Antibody Fv substitutions against the Sm-like protein LSm1

A lone phenylalanine sat in the binding site on U6 snRNA-associated Sm-like protein LSm1, on a strand whose backbone was open to hydrogen bonding. Every structure and binding effect described here was computed, not measured.

Target: MNYMPGTASLIEDIDKKHLVLLRDGRTLIGFLRSIDQFANLVLHQTVERIHVGKKYGDIPRGIFVVRGENVVLLGEIVSENC

Starting Fv: VH: QVQLQESGPGLVKPSETLSLTCTVSGGPVRSIDYAWGWIRQPPGKGLEWIGSIFINNVTNYNPSLKSRVTISVDTSKNQFSLKMNSMTAADTAVYYCAREELKEEGGGYYSGSGTFDYWGQGTLVTVSS VL: QSALTQPPSVSGAPGQRVAISCTGSSAIINPDNPVHWYQQLPRTAPKLLIYGNSKRPSGVPDRFSGSQSGTSASLVITGLQPEDEADYFCQSWDLSEDTAVFGTGTKVTVL

Structure prediction before any mutation:
Amino acid sequence: MNYMPGTASLIEDIDKKHLVLLRDGRTLIGFLRSIDQFANLVLHQTVERIHVGKKYGDIPRGIFVVRGENVVLLGEIVSENC
Amino acid sequence: QVQLQESGPGLVKPSETLSLTCTVSGGPVRSIDYAWGWIRQPPGKGLEWIGSIFINNVTNYNPSLKSRVTISVDTSKNQFSLKMNSMTAADTAVYYCAREELKEEGGGYYSGSGTFDYWGQGTLVTVSS
Amino acid sequence: QSALTQPPSVSGAPGQRVAISCTGSSAIINPDNPVHWYQQLPRTAPKLLIYGNSKRPSGVPDRFSGSQSGTSASLVITGLQPEDEADYFCQSWDLSEDTAVFGTGTKVTVL
Repeated sequence: MNYMPGTASLIEDIDKKHLVLLRDGRTLIGFLRSIDQFANLVLHQTVERIHVGKKYGDIPRGIFVVRGENVVLLGEIVSENC
Repeated sequence: QVQLQESGPGLVKPSETLSLTCTVSGGPVRSIDYAWGWIRQPPGKGLEWIGSIFINNVTNYNPSLKSRVTISVDTSKNQFSLKMNSMTAADTAVYYCAREELKEEGGGYYSGSGTFDYWGQGTLVTVSS
Repeated sequence: QSALTQPPSVSGAPGQRVAISCTGSSAIINPDNPVHWYQQLPRTAPKLLIYGNSKRPSGVPDRFSGSQSGTSASLVITGLQPEDEADYFCQSWDLSEDTAVFGTGTKVTVL
């Protein structure tokens, strides 16, 4: 499990926009509100990103609670300016 | 079967803080698949969601009330609580606690499409001098 | 003012059909963001009646049904009974604000 880092570094990621890849292949994009000791995540203003070829659509989900065991990838998204 | 029961004072003076507690039985308050909410109803009027609390003490508040509201959990007592500051006569209402059932999707649970599937009986809070 | 609008009241005689509309914006009512309905009998807490636009929890009679089309949802009561006299609220989510929104409420009167 290469994404179970120390809690202190992930706490500094709180309220930053993240991409989350789930074990079932779904992609979430949202603002990280918490990570607990089991790597359970709570995201805010979350969308589920659906890819069809080179295009995508986003489905709003709201607050999204993710079991740590189902997280494949967690990465901060650095926003491009408009 | 999960049951919820509100407790707290029925009378609050203007400008003071309301403090209510909801006792949960039949299931743990710390859960990944549920959130716990407060909803109020002024006499003869509609329902207003106040806020909800998720695992890890993540809260979600009605923007119109956010500056005055704190929701918290006490897992040792299996309770969650509401504090609302600066009460006025407009805050007179029946206050309900409720369980929010989150929508399950692919290894996670989300608030969109969620329901309030169990409610307490409600407690009337009157704001009067 | 609520973002989900319902008629203030509807009425019908026993055995008749009544319908309650719930209207909002496409951000609040759309196929990915369903509408739920609650029944509140006099002096009681609300009770979940319909969820996911059209599904009934266990114990809710099939004379209650729901649907969603466009930016509106509808609750239909057929075979109206005296015990159906209650307030009915729709509810959904404004996901741009992560906010639960209840409809303005409809009083059903049985004549």

Numbering is sequential along each chain. Antibody residues are marked VH or VL, and unmarked residues are the target's. The parent sequence means the best design at that point.

1. N to I at VH position 56 (CDR-H2), with D to A at VL position 98 (CDR-L3), was predicted to bind far worse than the starting Fv. The isoleucine added contact with I35 and N40, but the alanine lost the aspartate's hydrogen bonds to H44 and the Q45 backbone, plausibly the greater cost.

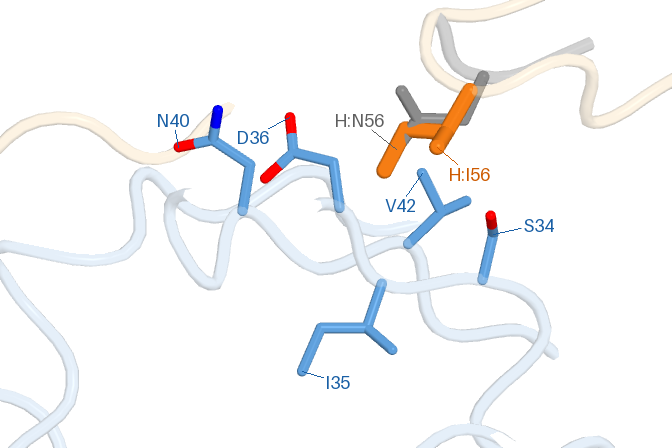
N to I at VH position 56 beside S34, I35, D36 and N40, with the old side chain gray, the new one orange and target residues blue. In every panel, a dashed line is a polar contact in that particular model; the discussion ignores those that don't recur across predictions.

2. The predicted affinity conferred by G to S at VH position 106 and S to T at VH position 111, both in CDR-H3, roughly equalled the parent sequence's. VH S106 only grazed the target, and VH T111 preserved the hydrogen bonds to I63. Neither was kept.

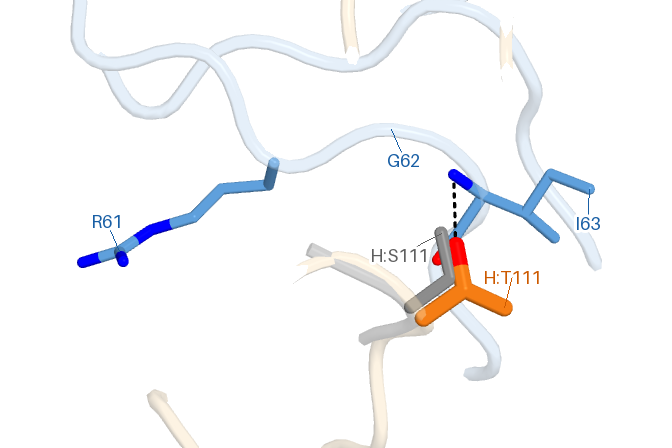
S to T at VH position 111, with R61, G62 and I63.

3. According to the prediction, V to Q at VH position 58 (CDR-H2) with D to T at VL position 98 bound worse than the parent sequence. Glutamine additionally reached S34, but threonine, like alanine earlier, touched only I63. A hydroxyl apparently could not stand in for the carboxylate at H44 and Q45.

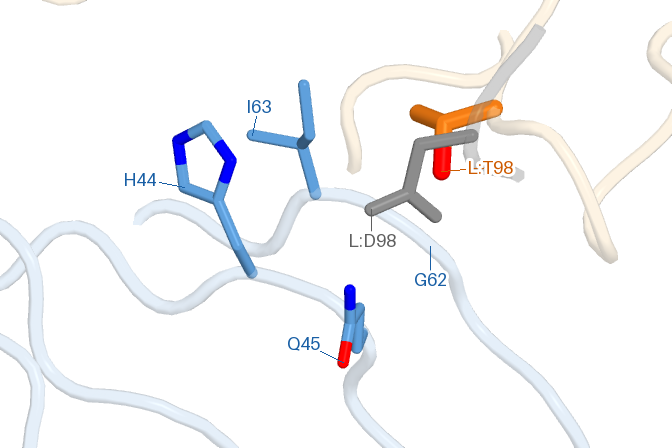
D to T at VL position 98, with H44, Q45, G62 and I63.

4. Bearing G to S at VH position 106 and G to W at VH position 112, the Fv was expected to bind far less strongly. Serine hydrogen-bonded to R26, but the backbone bond from VH position 112 moved from R61 to I63, and the pose shifted. Since the serine was tolerated in design 2, the bulky tryptophan was the likelier cause.

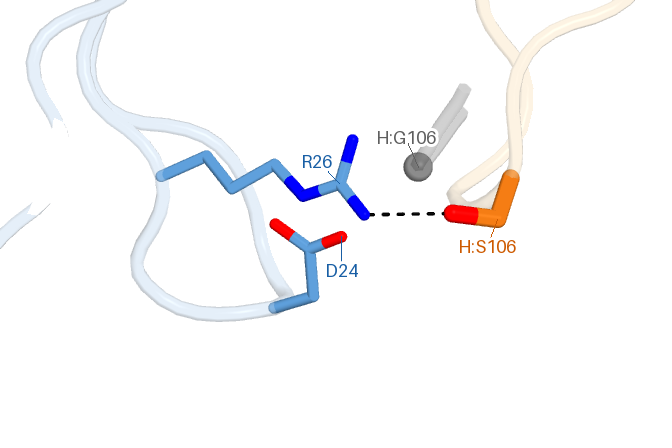
G to S at VH position 106, with D24 and R26.

5. It seemed that G to V at VH position 108 with Y to G at VH position 109 left predicted affinity higher. Where glycine had hardly engaged, valine lay against L22, D24 and N70 and paired its backbone with R67. This perhaps outweighed losing the tyrosine's bonds to V65 and R67, although the two effects could not be separated. Both entered the parent sequence.

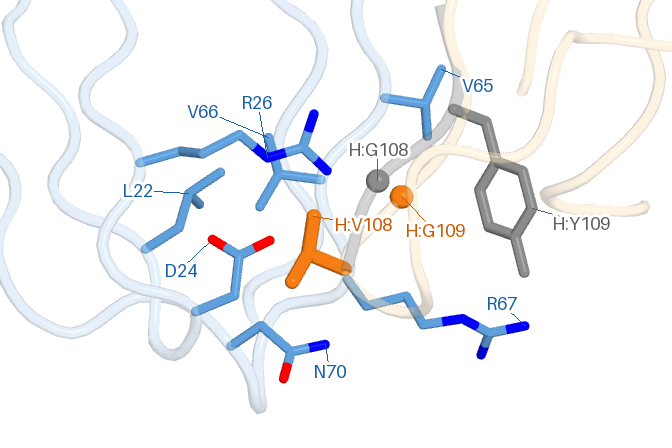
G to V at VH position 108 and Y to G at VH position 109, with L22, D24, V65, R67 and N70.

6. Computed against this parent sequence, I to R at VH position 32 (CDR-H1) with D to Y at VL position 32 (CDR-L1) was negative for binding. Arginine bonded to N40 and E69, but abandoned hydrophobic V65 and brought positive charge near R67, probably a poor exchange. Tyrosine simply retained the I59 contact.

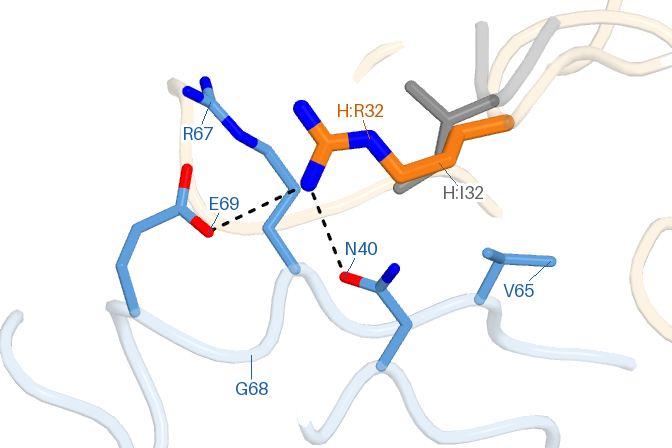
I to R at VH position 32, with N40, V65, R67 and E69.

7. G to E at VH position 106 with L to A at VL position 95 (CDR-L3) came out worse than the parent sequence in the prediction. Glutamate formed no salt bridge with nearby R26, and alanine appeared too short to cover P60, R61 and G62 as leucine had.

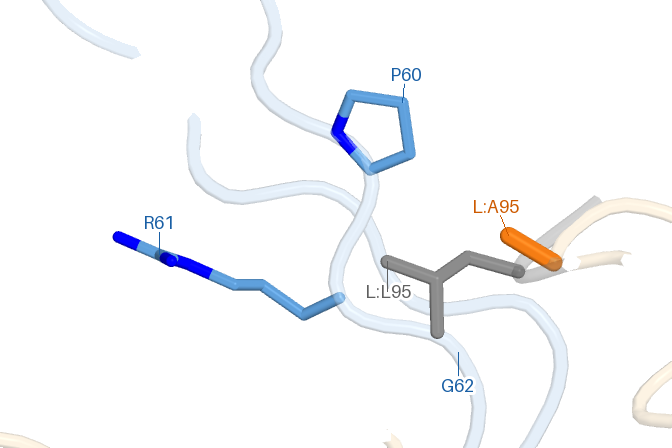
L to A at VL position 95, with P60, R61 and G62.

8. The modelled affinity conferred by F to Y at VH position 54 (CDR-H2) and E to R at VH position 105 (CDR-H3) exceeded the parent sequence's, and both were kept. The ring still rested on I63. Arginine gained contact with R61, but at the price of like charges meeting and a lost salt bridge to R26, so the contacts did not readily explain the gain.

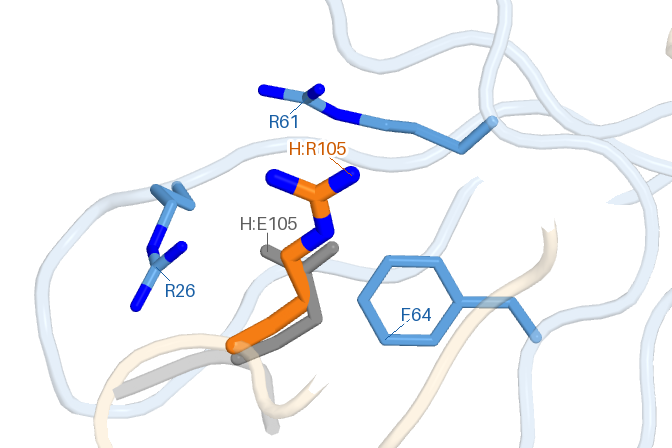
E to R at VH position 105, with R26, R61 and F64.

9. A design combining I to S at VH position 32, R to F at VH position 105, S to M at VH position 111 and S to T at VL position 96 was predicted to bind worse than the parent sequence. Phenylalanine nestled among L22, L28 and F64, and methionine reached R61. However, serine gave up V65, threonine lost the bond to Q45, and CDR-H3 lost backbone pairing with R61 and R67. The added nonpolar contact seemingly did not compensate.

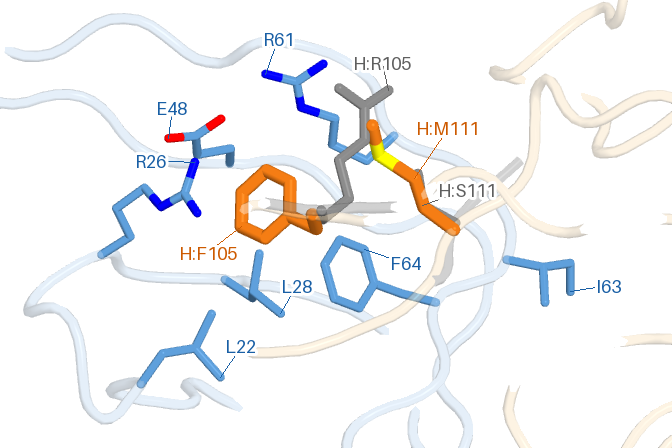
R to F at VH position 105 and S to M at VH position 111, with L22, R26, L28, R61 and F64.

10. Bearing the VH substitutions I to L at position 32, I to Y at position 55, R to Q at position 105 and G to A at position 114, the Fv was modelled as binding more strongly. Leucine lay against N40 and V65, while tyrosine replaced a purely nonpolar contact with hydrogen bonds to D36 and N40. Neutral glutamine hydrogen-bonded to R26 and removed a positive charge beside R61, though VH K103 moved close to that arginine. Alanine made no lasting contact. The new polar bonds may have helped, but no substitution was tested alone. All four were carried forward.

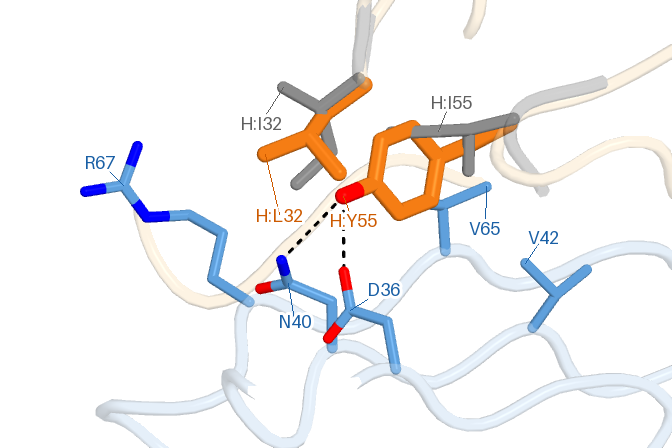
I to Y at VH position 55 and I to L at VH position 32, with D36, N40, V42 and V65.

11. K to T at VH position 103 with Y to T at VH position 110, both in CDR-H3, appeared to leave predicted affinity far lower. The like-charge approach to R61 disappeared and the backbone bond to V65 survived, but no ring now lay against R67. Aromatic faces suit arginine, so that loss may have dominated.

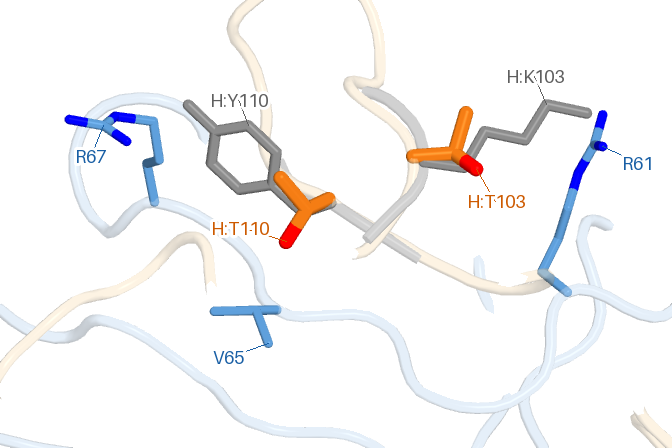
Y to T at VH position 110 and K to T at VH position 103, with R61, V65 and R67.

12. Computed together, Y to W at VH position 54, G to A at VH position 107, D to E at VL position 32 and L to V at VL position 95 were strongly negative for binding. Tryptophan reached V65, alanine kept the backbone bond to N70, and glutamate gained a salt bridge to R61. Yet valine touched only P60, and VH Y55 lost N40 and V42, possibly displaced by its larger neighbour.

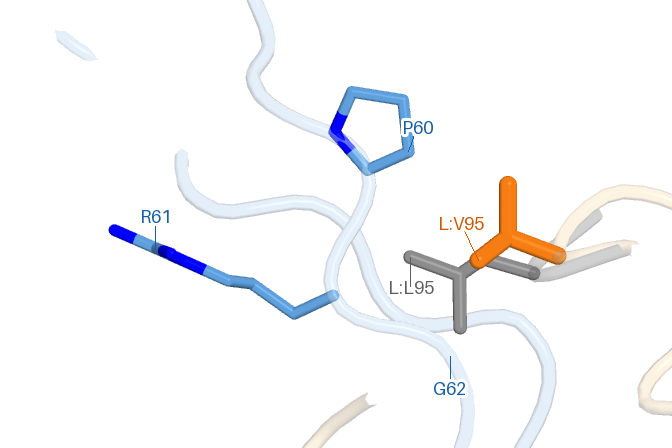
L to V at VL position 95, with P60, R61 and G62.

13. V to D at VH position 58 with N to K at VH position 60 was about equivalent to the parent sequence in predicted binding. Aspartate gained a salt bridge to R33 and a hydrogen bond to H44, while lysine kept the H44 contact. The cost of desolvating the charges may have cancelled the benefit. Neither was kept.

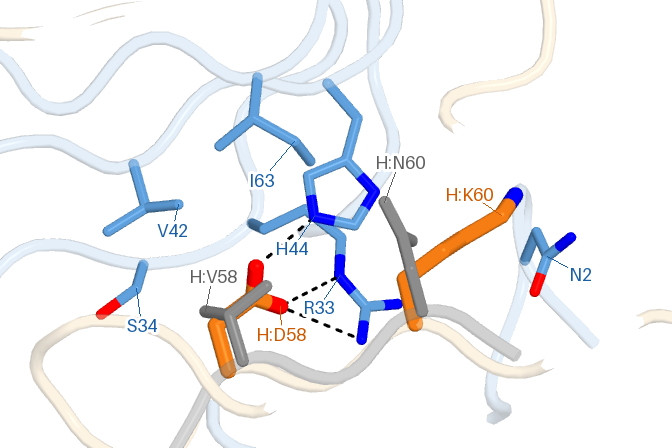
V to D at VH position 58 and N to K at VH position 60, with R33, V42 and H44.

14. With Q to Y at VH position 105, V to T at VH position 108, G to S at VH position 112 and L to Y at VL position 95, expected affinity trailed the parent sequence's. VH Y105 traded R26 for R61, the more polar threonine left L22, D24 and R67, and serine lost the backbone bonds to R61 and I63. VL Y95 retained leucine's partners, suggesting that the trouble lay in CDR-H3.

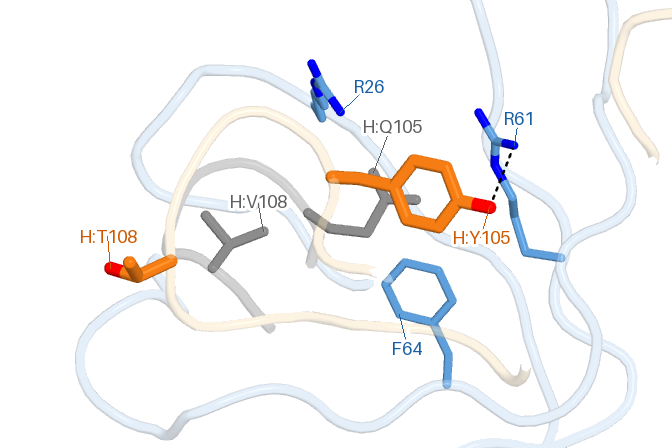
V to T at VH position 108 and Q to Y at VH position 105, with R26, R61 and F64 and the old binder superimposed on the new pose.

15. According to the prediction, Y to W at VH position 55 with Y to L at VH position 110 bound worse than the parent sequence. Tryptophan kept a hydrogen bond to D36 but lost N40, and leucine, like threonine earlier, missed R67. Either loss could have contributed.

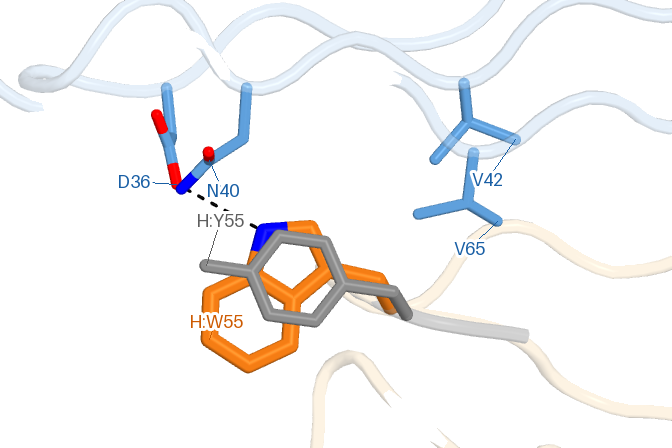
Y to W at VH position 55, with D36, N40, V42 and V65.

The best overall was design 10, which built on designs 5 and 8 and was predicted to bind far better than the start, with a confidently modelled interface. Its new residues, all in VH, were L32, Y54, Y55, Q105, V108, G109 and A114.

Final Fv: VH: QVQLQESGPGLVKPSETLSLTCTVSGGPVRSLDYAWGWIRQPPGKGLEWIGSIYYNNVTNYNPSLKSRVTISVDTSKNQFSLKMNSMTAADTAVYYCAREELKEQGGVGYSGSATFDYWGQGTLVTVSS VL: QSALTQPPSVSGAPGQRVAISCTGSSAIINPDNPVHWYQQLPRTAPKLLIYGNSKRPSGVPDRFSGSQSGTSASLVITGLQPEDEADYFCQSWDLSEDTAVFGTGTKVTVL

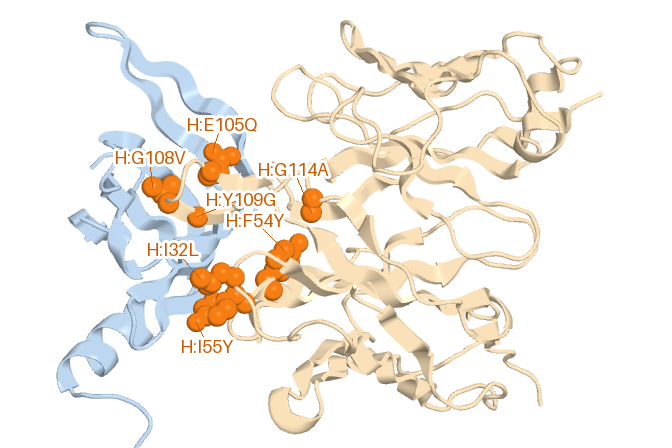
The final complex, with the target pale blue, the Fv pale orange and side chains differing from the start as orange spheres.

Because substitutions came in groups, preferences at single positions remain inferences. The predictions favored a CDR-H3 that paired its backbone with R61, I63, V65 and R67, using valine at VH position 108 beside L22, tyrosine at VH position 110 against R67 and glycine at VH position 112. Around it they favored glutamine at VH position 105 for R26, tyrosine at VH position 55 for D36 and N40, an aliphatic side chain at VH position 32 for V65, leucine at VL position 95 over P60 to G62, and aspartate at VL position 98 beside H44 and Q45. They disfavored designs that enlarged VH G112, removed the VH Y110 ring, made VH position 32 polar, shortened VL L95 or replaced VL D98, and an added salt bridge was no guarantee of a predicted gain.